# A nanobody against a DUF416 domain-containing protein

The starting design is a 114-residue nanobody that rests all three CDR loops against helices and loops of its target, a DUF416 domain-containing protein.

Target: MTTPARRSATAFLIARVNQPHIDLAADSGYSDMSHLNKLLQKTSAYLRGELKSEANLLRFHEAFCEWREQLPDADNLNEVIIQLISSAAYSAVESLFDPECDDTDLLINAVNEIYADMKDAGSDTADFEEYFTSLLDACAEVVNENAARPLPAAYFDLLKQADASLFGLSQ

Starting design: QVQLVESGGGLVQAGGSLRLSCAASGSFLSLLAIGWYRQAPGKQRELVAAIASDGTTNYADSVKGRFTLSRDNAKNTVYLQMNSLKPEDTAVYYCNVVGWGGYWGQGTQVTVSS

Predicted complex (target, then binder):
């Protein structure tokens, strides 16, 4: 059974480890990444216990949601990855406050669909898939069924030690 | 945070040769399908050659037999050898992960004089 803390941790991991794709997209004309980056920053601080105000986090979440509604349809795989990251960032916050928000399987399936598209284009995704599985397993180990906010230091160490995105970009 | 950097372009006479390089700053280039694209003034960017992770190559009809794509995983680099160059090969050449699009480097200019 997945708890709010574990659902948030998994969603935030998926969003955060893909930071290099946000950085790449900031140089394109797809969309302004400032709302996404700000939400990830505030969500990290909230999950650490450094940001104490629920209302403060939810203000950034609301601004993020308005930006997300205007996000253009994806025309290429980089833009699909940004949409994945945006969904993960949304779910990381919603999982903490909405007991009916359980997007973990949807997010994992979306990552796997991107791997399928990469394979169709000629990439070998086996090592990326193994890496993703290892990150999910490590996340579940350090954010166990009894975990609550603030999340354990080991969770943030896991994020810091992740050297690559899920799709092959270096941190 | 540049992931792929193109180099090796220049001015060459028709019939000449150039070798383009696509160098990666990450450790995963050998796993990714890499494509070379070109864009001539006033034209759309087009894929000219692609190399899969297993080494399988594909070429646009216009360059088959003249261009050869290879990868050197130890150097984290993909090469495009261009022989028997024609004026219509004149373009800015870009490399990217196949399917990714959206972001393009500065590219490398190839100019073939008649």
């Amino acid at each position: 059974m997945t708890t709010p803390a574990r659902r948030s941790a998994t969603a935030f991991l998926i969003a955060r480890v893909n930071q290099p794709h946000i950085d790449l997209a900031a140089d394109s004309g797809y969309s302004d990444m400032s709302h996404l980056n700000k939400l990830l920053q505030k969500t990290s601080a909230y999950l650490r216990g450094e940001l104490k105000s629920e209302a403060n986090l939810l203000r950034f979440h609301e601004a993020f949601c308005e930006w997300r509604e205007q996000l253009p349809d994806a025309d290429n795989l980089n833009e699909v990855i940004i949409q994945l990251i945006s969904s993960a960032a949304y779910s990381a916050v919603e999982s903490l406050f909405d007991p009916e928000c359980d997007d973990t399987d949807l997010l994992i399936n979306a990552v796997n669909e991107i791997y399928a598209d990469m394979k169709d284009a000629g990439s070998d995704t086996a090592d990326f898939e193994e890496y993703f599985t290892s990150l999910l397993d490590a996340c579940a180990e350090v954010v166990n069924e009894n975990a609550a906010r603030p999340l354990p230091a080991a969770y943030f160490d896991l994020l810091k030690q992740a050297d690559a995105s899920l799709f092959g970009l270096s941190q | 945070q540049v992931q792929l950097v193109e180099s090796g372009g220049g001015l060459v006479q028709a019939g000449g040769s150039l070798r383009l390089s696509c160098a990666a700053s990450g450790s995963f280039l050998s796993l990714l399908a890499i494509g070379w694209y070109r864009q001539a003034p006033g034209k759309q960017r087009e894929l000219v050659a692609a190399i899969a992770s297993d080494g399988t190559t594909n070429y646009a009809d216009s360059v088959k037999g003249r261009f050869t794509l290879s990868r050197d995983n130890a150097k984290n680099t993909v090469y495009l050898q261009m022989n028997s160059l024609k004026p219509e090969d004149t373009a800015v050449y870009y490399c990217n992960v196949v399917g990714w699009g959206g972001y393009w480097g500065q590219g490398t200019q190839v100019t073939v004089s008649s």

Every structure and binding outcome here is computed, and none has been measured. Numbering runs sequentially along each chain, without an antibody scheme.

In CDR1, F28, L31 and L32 gather around the target's F128. CDR2 lies along the target's G122–D124 loop, while CDR3 sets W100 among target residues H21, L77, N78 and L169.

## From the G122 loop to F128

The binder's S53 touches target S123 and D124 and hydrogen-bonds to the backbone of G122 and D124. What happens when S53A removes its hydroxyl?

The mutant comes out ahead in the prediction, and the edit is kept. Alanine retains the packing and the backbone bond to G122, so the hydroxyl's bonds may not have repaid the cost of shedding water.

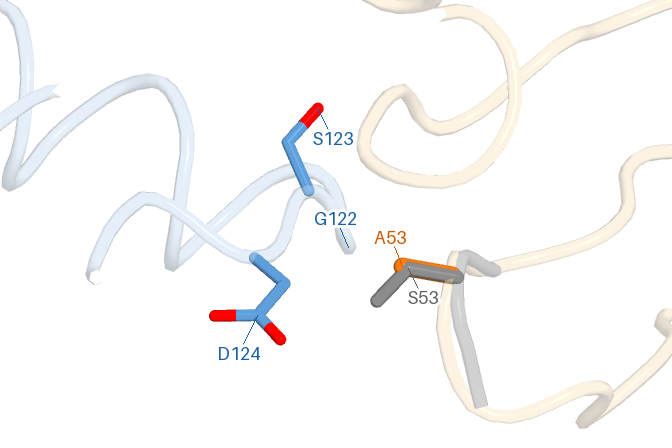
S53A beside target G122, S123 and D124, with the old side chain gray, the new one orange and the target's residues blue. Only one of the repeated predictions is pictured each time, with dashes for its possible hydrogen bonds; the text goes by what most predictions agree on, which may be fewer bonds.

The binder's L31 lies against target D124, D127 and F128. How does L31K fare there?

It is predicted to boost binding and is carried forward. Lysine keeps a backbone bond to D124 and forms a salt bridge with D127. A positive charge probably suits this acidic patch better than leucine does.

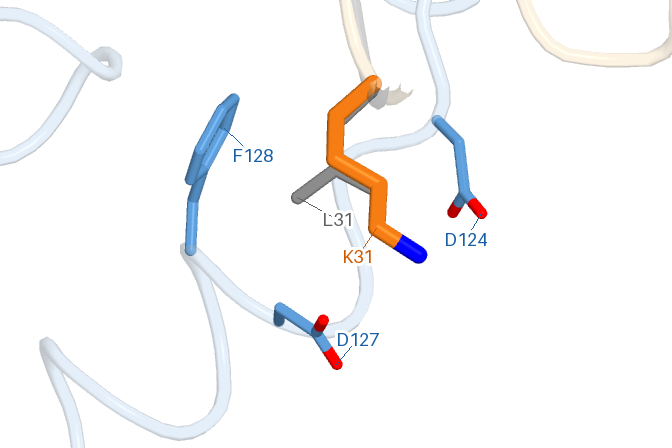
L31K with target D124, D127 and F128.

Next door, L32 leans on the target's F128. What does L32P do?

This edit is predicted to be very harmful, and the complex can no longer be placed with confidence. Proline restricts the backbone and lacks an amide hydrogen, so it may distort CDR1 as well as remove leucine's packing.

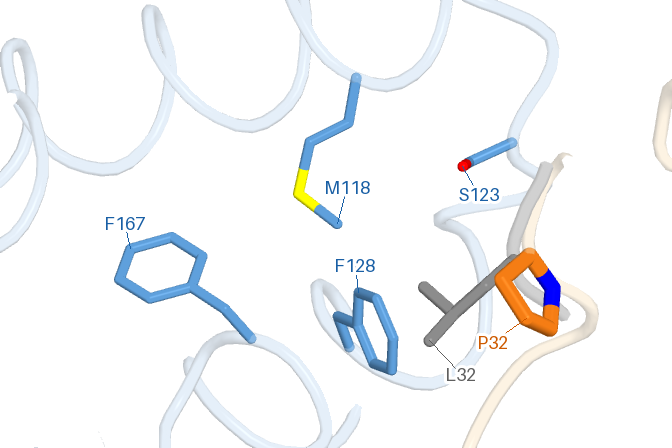
L32P with target M118, S123, F128 and F167.

## CDR3 and the N76–N78 stretch

The binder's G101 only grazes target N76 and N78. Does adding an acid through G101E matter?

The edit is predicted to be harmless but no improvement, so glycine stays. Glutamate merely brushes N76 and apparently finds no useful partner.

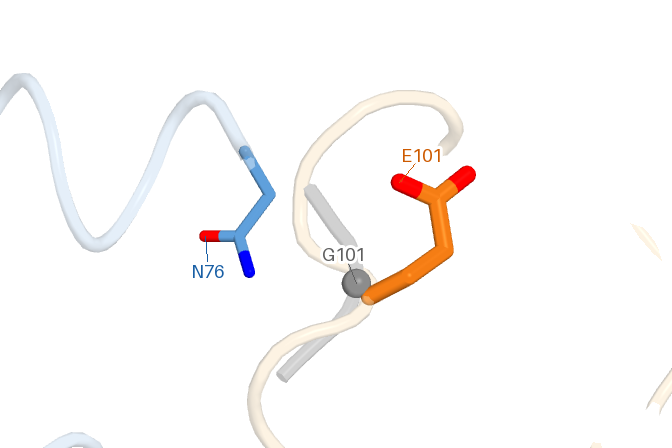
G101E beside target N76.

The binder's W100 contacts target H21, L77 and L169, with a backbone bond to N78. What follows from W100R?

The mutant comes out behind in the prediction. Arginine keeps N78 and L169, reaches L24 and bonds to the backbone of F167, but gives up H21 and L77. Binder Q3 and G102 also gain hydrogen bonds, yet these additions seem unable to replace the broad aromatic ring.

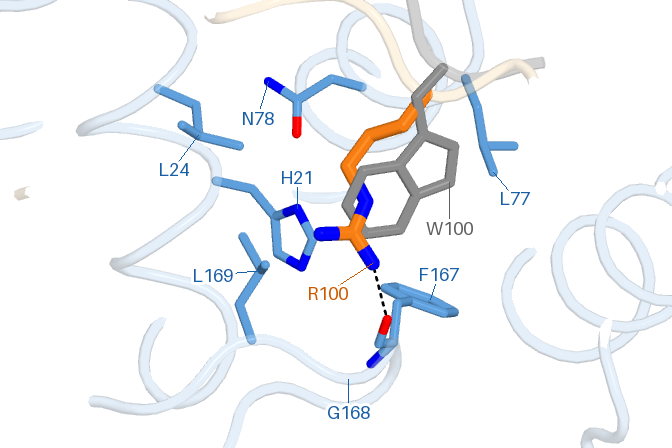
W100R among target H21, L24, L77, N78, F167 and L169.

What if G101L puts a hydrophobic side chain where glycine skims target N76 and N78?

Predicted binding diminishes sharply. Leucine hardly meets N76, and binder K31 loses its packing on target D124. Exposed hydrocarbon may be costly here, though the contacts do not explain so large a drop.

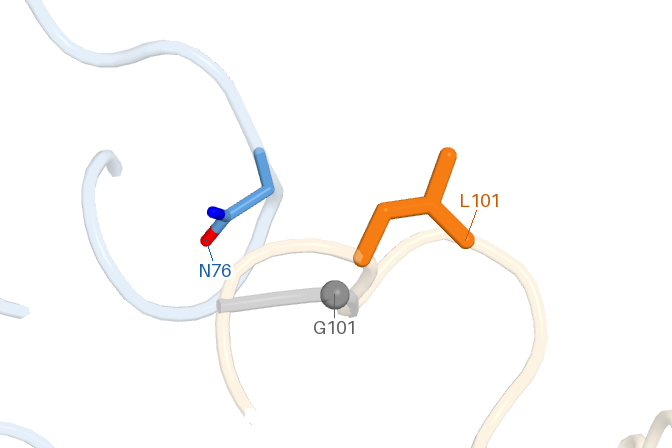
G101L beside target N76.

## CDR1 between F128 and the G168–S170 loop

The binder's S27 has no lasting contact with the target. Does S27Y change anything?

The mutant comes out far ahead in the prediction and becomes the best design so far. Tyrosine packs against target L169, as does binder V2 in place of Q3. Binder G26 and F28 gain backbone bonds to target S170 and G168, although K31 loses packing on D124. The ring plausibly holds the two loops where their backbones can pair.

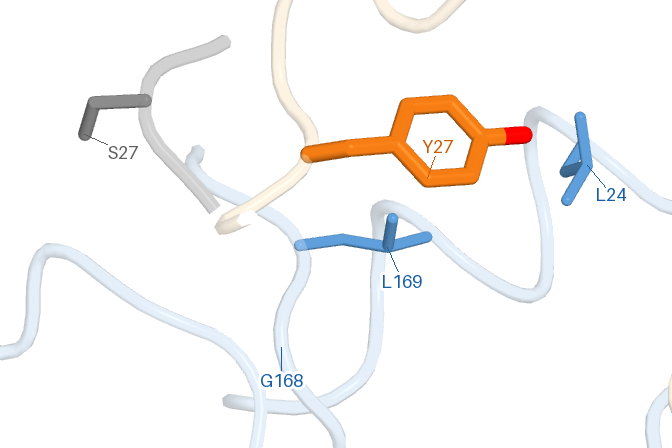
S27Y with target L24, G168 and L169, the old binder laid onto the new pose.

The binder's L32 still rests on target F128. How does the larger, aromatic side chain of L32F compare?

It is predicted to diminish binding. Phenylalanine keeps F128 and adds target M118 and G168, but binder F28 loses A164 and G168, including its backbone bond. The extra bulk seems to displace a neighbour.

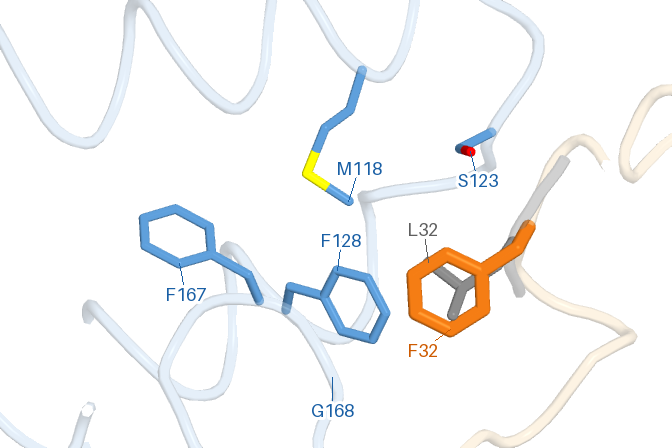
L32F with target M118, F128, F167 and G168.

That neighbour, F28, touches target A164, G168 and S170. What happens when F28G strips away its side chain?

The prediction is about level, and F28 is retained. Glycine loses the packing but preserves the backbone bond to G168, suggesting that the backbone matters more here than the ring. Shifts elsewhere, including a salt bridge from binder K31 to target D124, may also compensate.

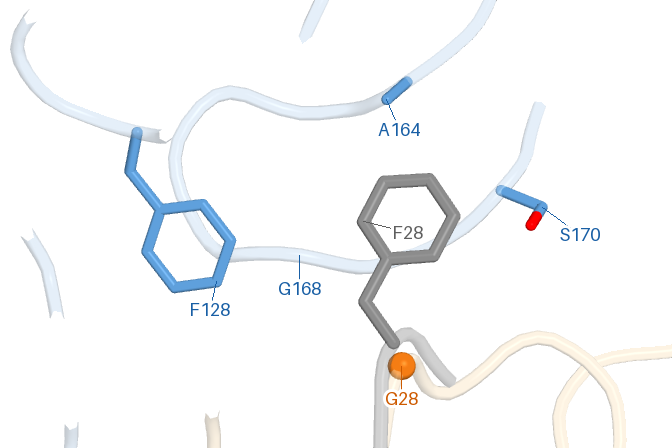
F28G with target F128, A164, G168 and S170.

And if L32K puts a charge where leucine meets the target's F128?

The mutant falls far behind in the prediction, with no reliable binding arrangement. Burying a charge among hydrophobic residues is the likely cost.

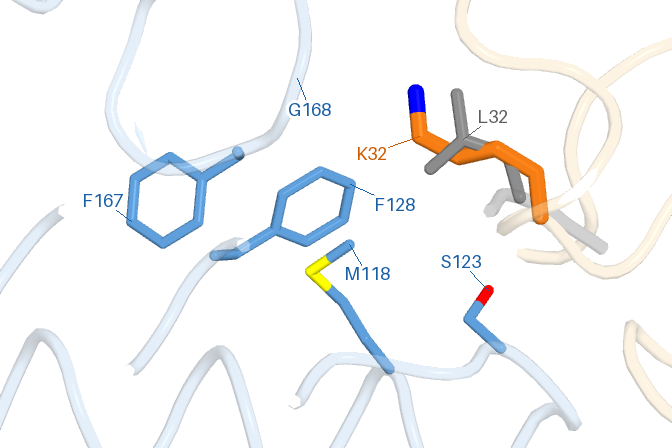
L32K with target M118, F128 and F167.

The binder's Y27 lies on target L169. What does Y27R make of that position?

The edit is predicted to be harmful. Arginine forms a salt bridge with target D163 instead, and the backbone bonds to S170 and G168 disappear, along with binder V2's contact with L169. The charge pair appears to be a poor exchange for that network.

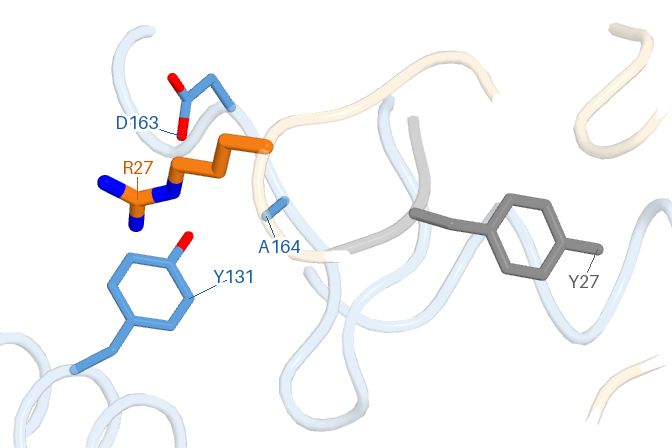
Y27R with target Y131, D163 and A164, the old binder laid onto the new pose.

## Around N76, L169 and G122

In the best design so far, the backbone of G101 hydrogen-bonds to target N78. How does G101K play out?

It comes out behind in the prediction. Lysine only skirts N76, and both position 101 and W100 lose their bonds to N78. This side chain may shift the loop while offering little in return.

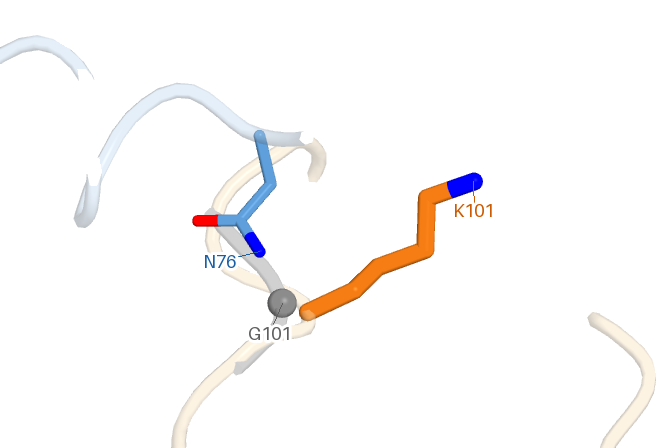
G101K beside target N76.

What about Y27D, which swaps the ring on target L169 for a short acid?

This is predicted to diminish binding greatly. Aspartate finds no stable partner, and the backbone bonds to target S170 and G168 are lost. Repulsion from the target's D163 could add to the penalty.

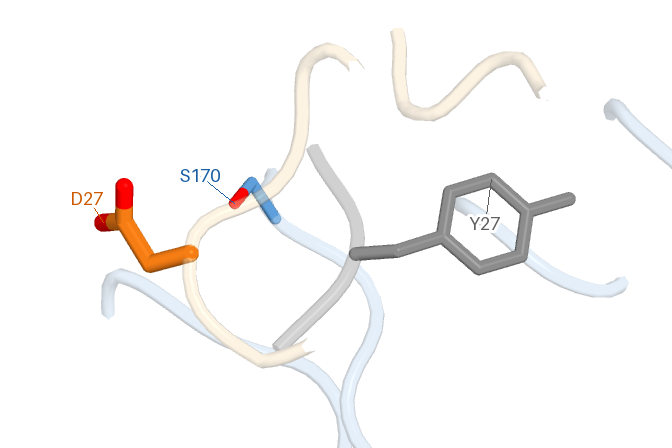
Y27D with target S170, the old binder laid onto the new pose.

The binder's A53 sits against target S123 and D124, its backbone bonded to G122. What does the longer, polar side chain of A53Q bring?

The edit is predicted to be harmful. Glutamine makes the same contacts as alanine, so they leave the result unexplained.

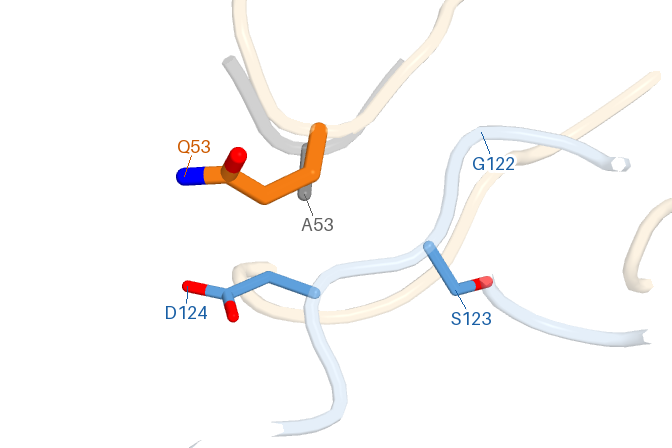
A53Q with target G122, S123 and D124.

With G101 bonded to target N78, how does the ring introduced by G101Y fare?

The prediction puts it behind the best design so far. Tyrosine does pack on target N76, but the bonds from positions 100 and 101 to N78 are lost, and they were probably worth more.

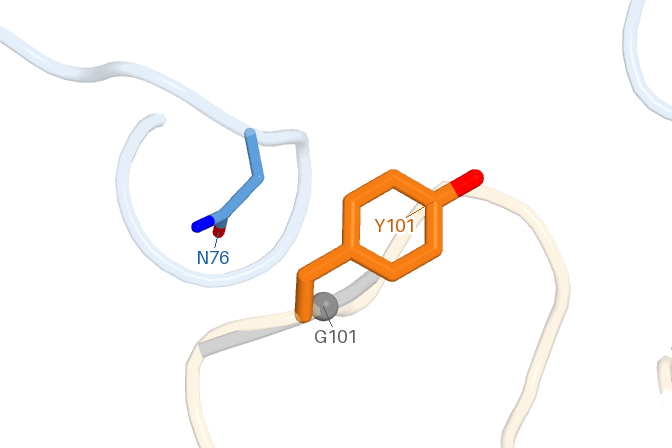
G101Y beside target N76.

What if A53M sets a long, nonpolar side chain where alanine meets target S123 and D124?

It is predicted to diminish binding, with contacts again unchanged. Since serine, glutamine and methionine all trail alanine, the site may prefer a residue that is both small and nonpolar.

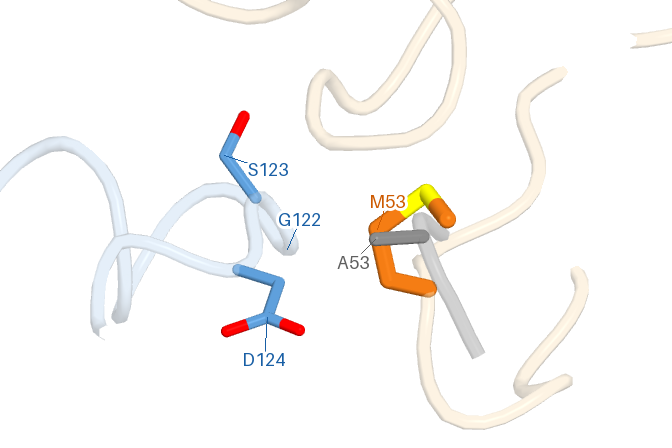
A53M with target G122, S123 and D124.

How does Y27K compare, with a flexible amine replacing the ring on target L169?

The mutant comes out behind in the prediction. Like arginine, lysine pairs with target D163, while binder V2 leaves L169 and the backbone bonds to S170 and G168 vanish. This again suggests that tyrosine supports the pairing of the loops.

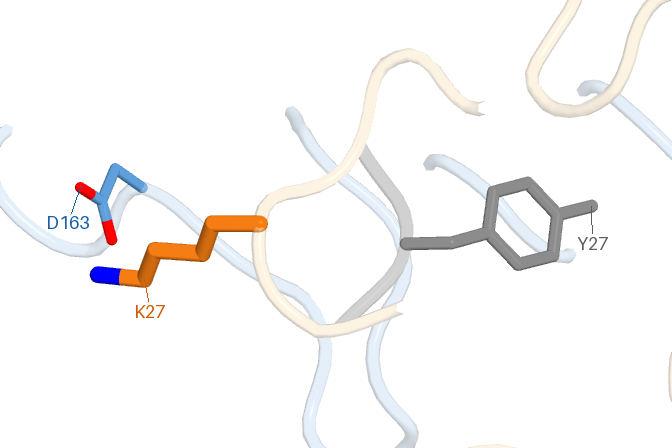
Y27K with target D163, the old binder laid onto the new pose.

## The whole interface

The best design overall carries S27Y, L31K and S53A. It comes out far ahead of the start in the prediction, with a confidently modelled interface.

Final design: QVQLVESGGGLVQAGGSLRLSCAASGYFLSKLAIGWYRQAPGKQRELVAAIAADGTTNYADSVKGRFTLSRDNAKNTVYLQMNSLKPEDTAVYYCNVVGWGGYWGQGTQVTVSS

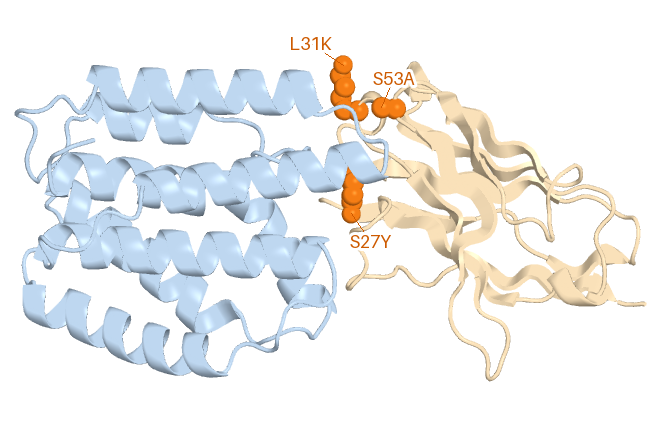
The final complex, with the target pale blue, the binder pale orange and side chains that differ from the start as orange spheres.

The predictions favor a binder with aromatic rings against the target's L169: tyrosine at 27, accompanied by backbone bonds to G168 and S170, and tryptophan at 100, which also covers H21 and L77. They favor lysine at 31 opposite target D127, leucine at 32 against F128, and a small alanine at 53 along the G122 loop. The ring at binder position 28 appears dispensable while its backbone bond survives, and at 101 only glutamate matches glycine among the replacements tried.

They argue against charge at 27, proline, lysine or extra bulk at 32, long side chains at 53, arginine at 100, and leucine, lysine or tyrosine at 101. On this target, a new side-chain contact tends to be a poor trade in the predictions when it costs hydrogen bonds between the two backbones.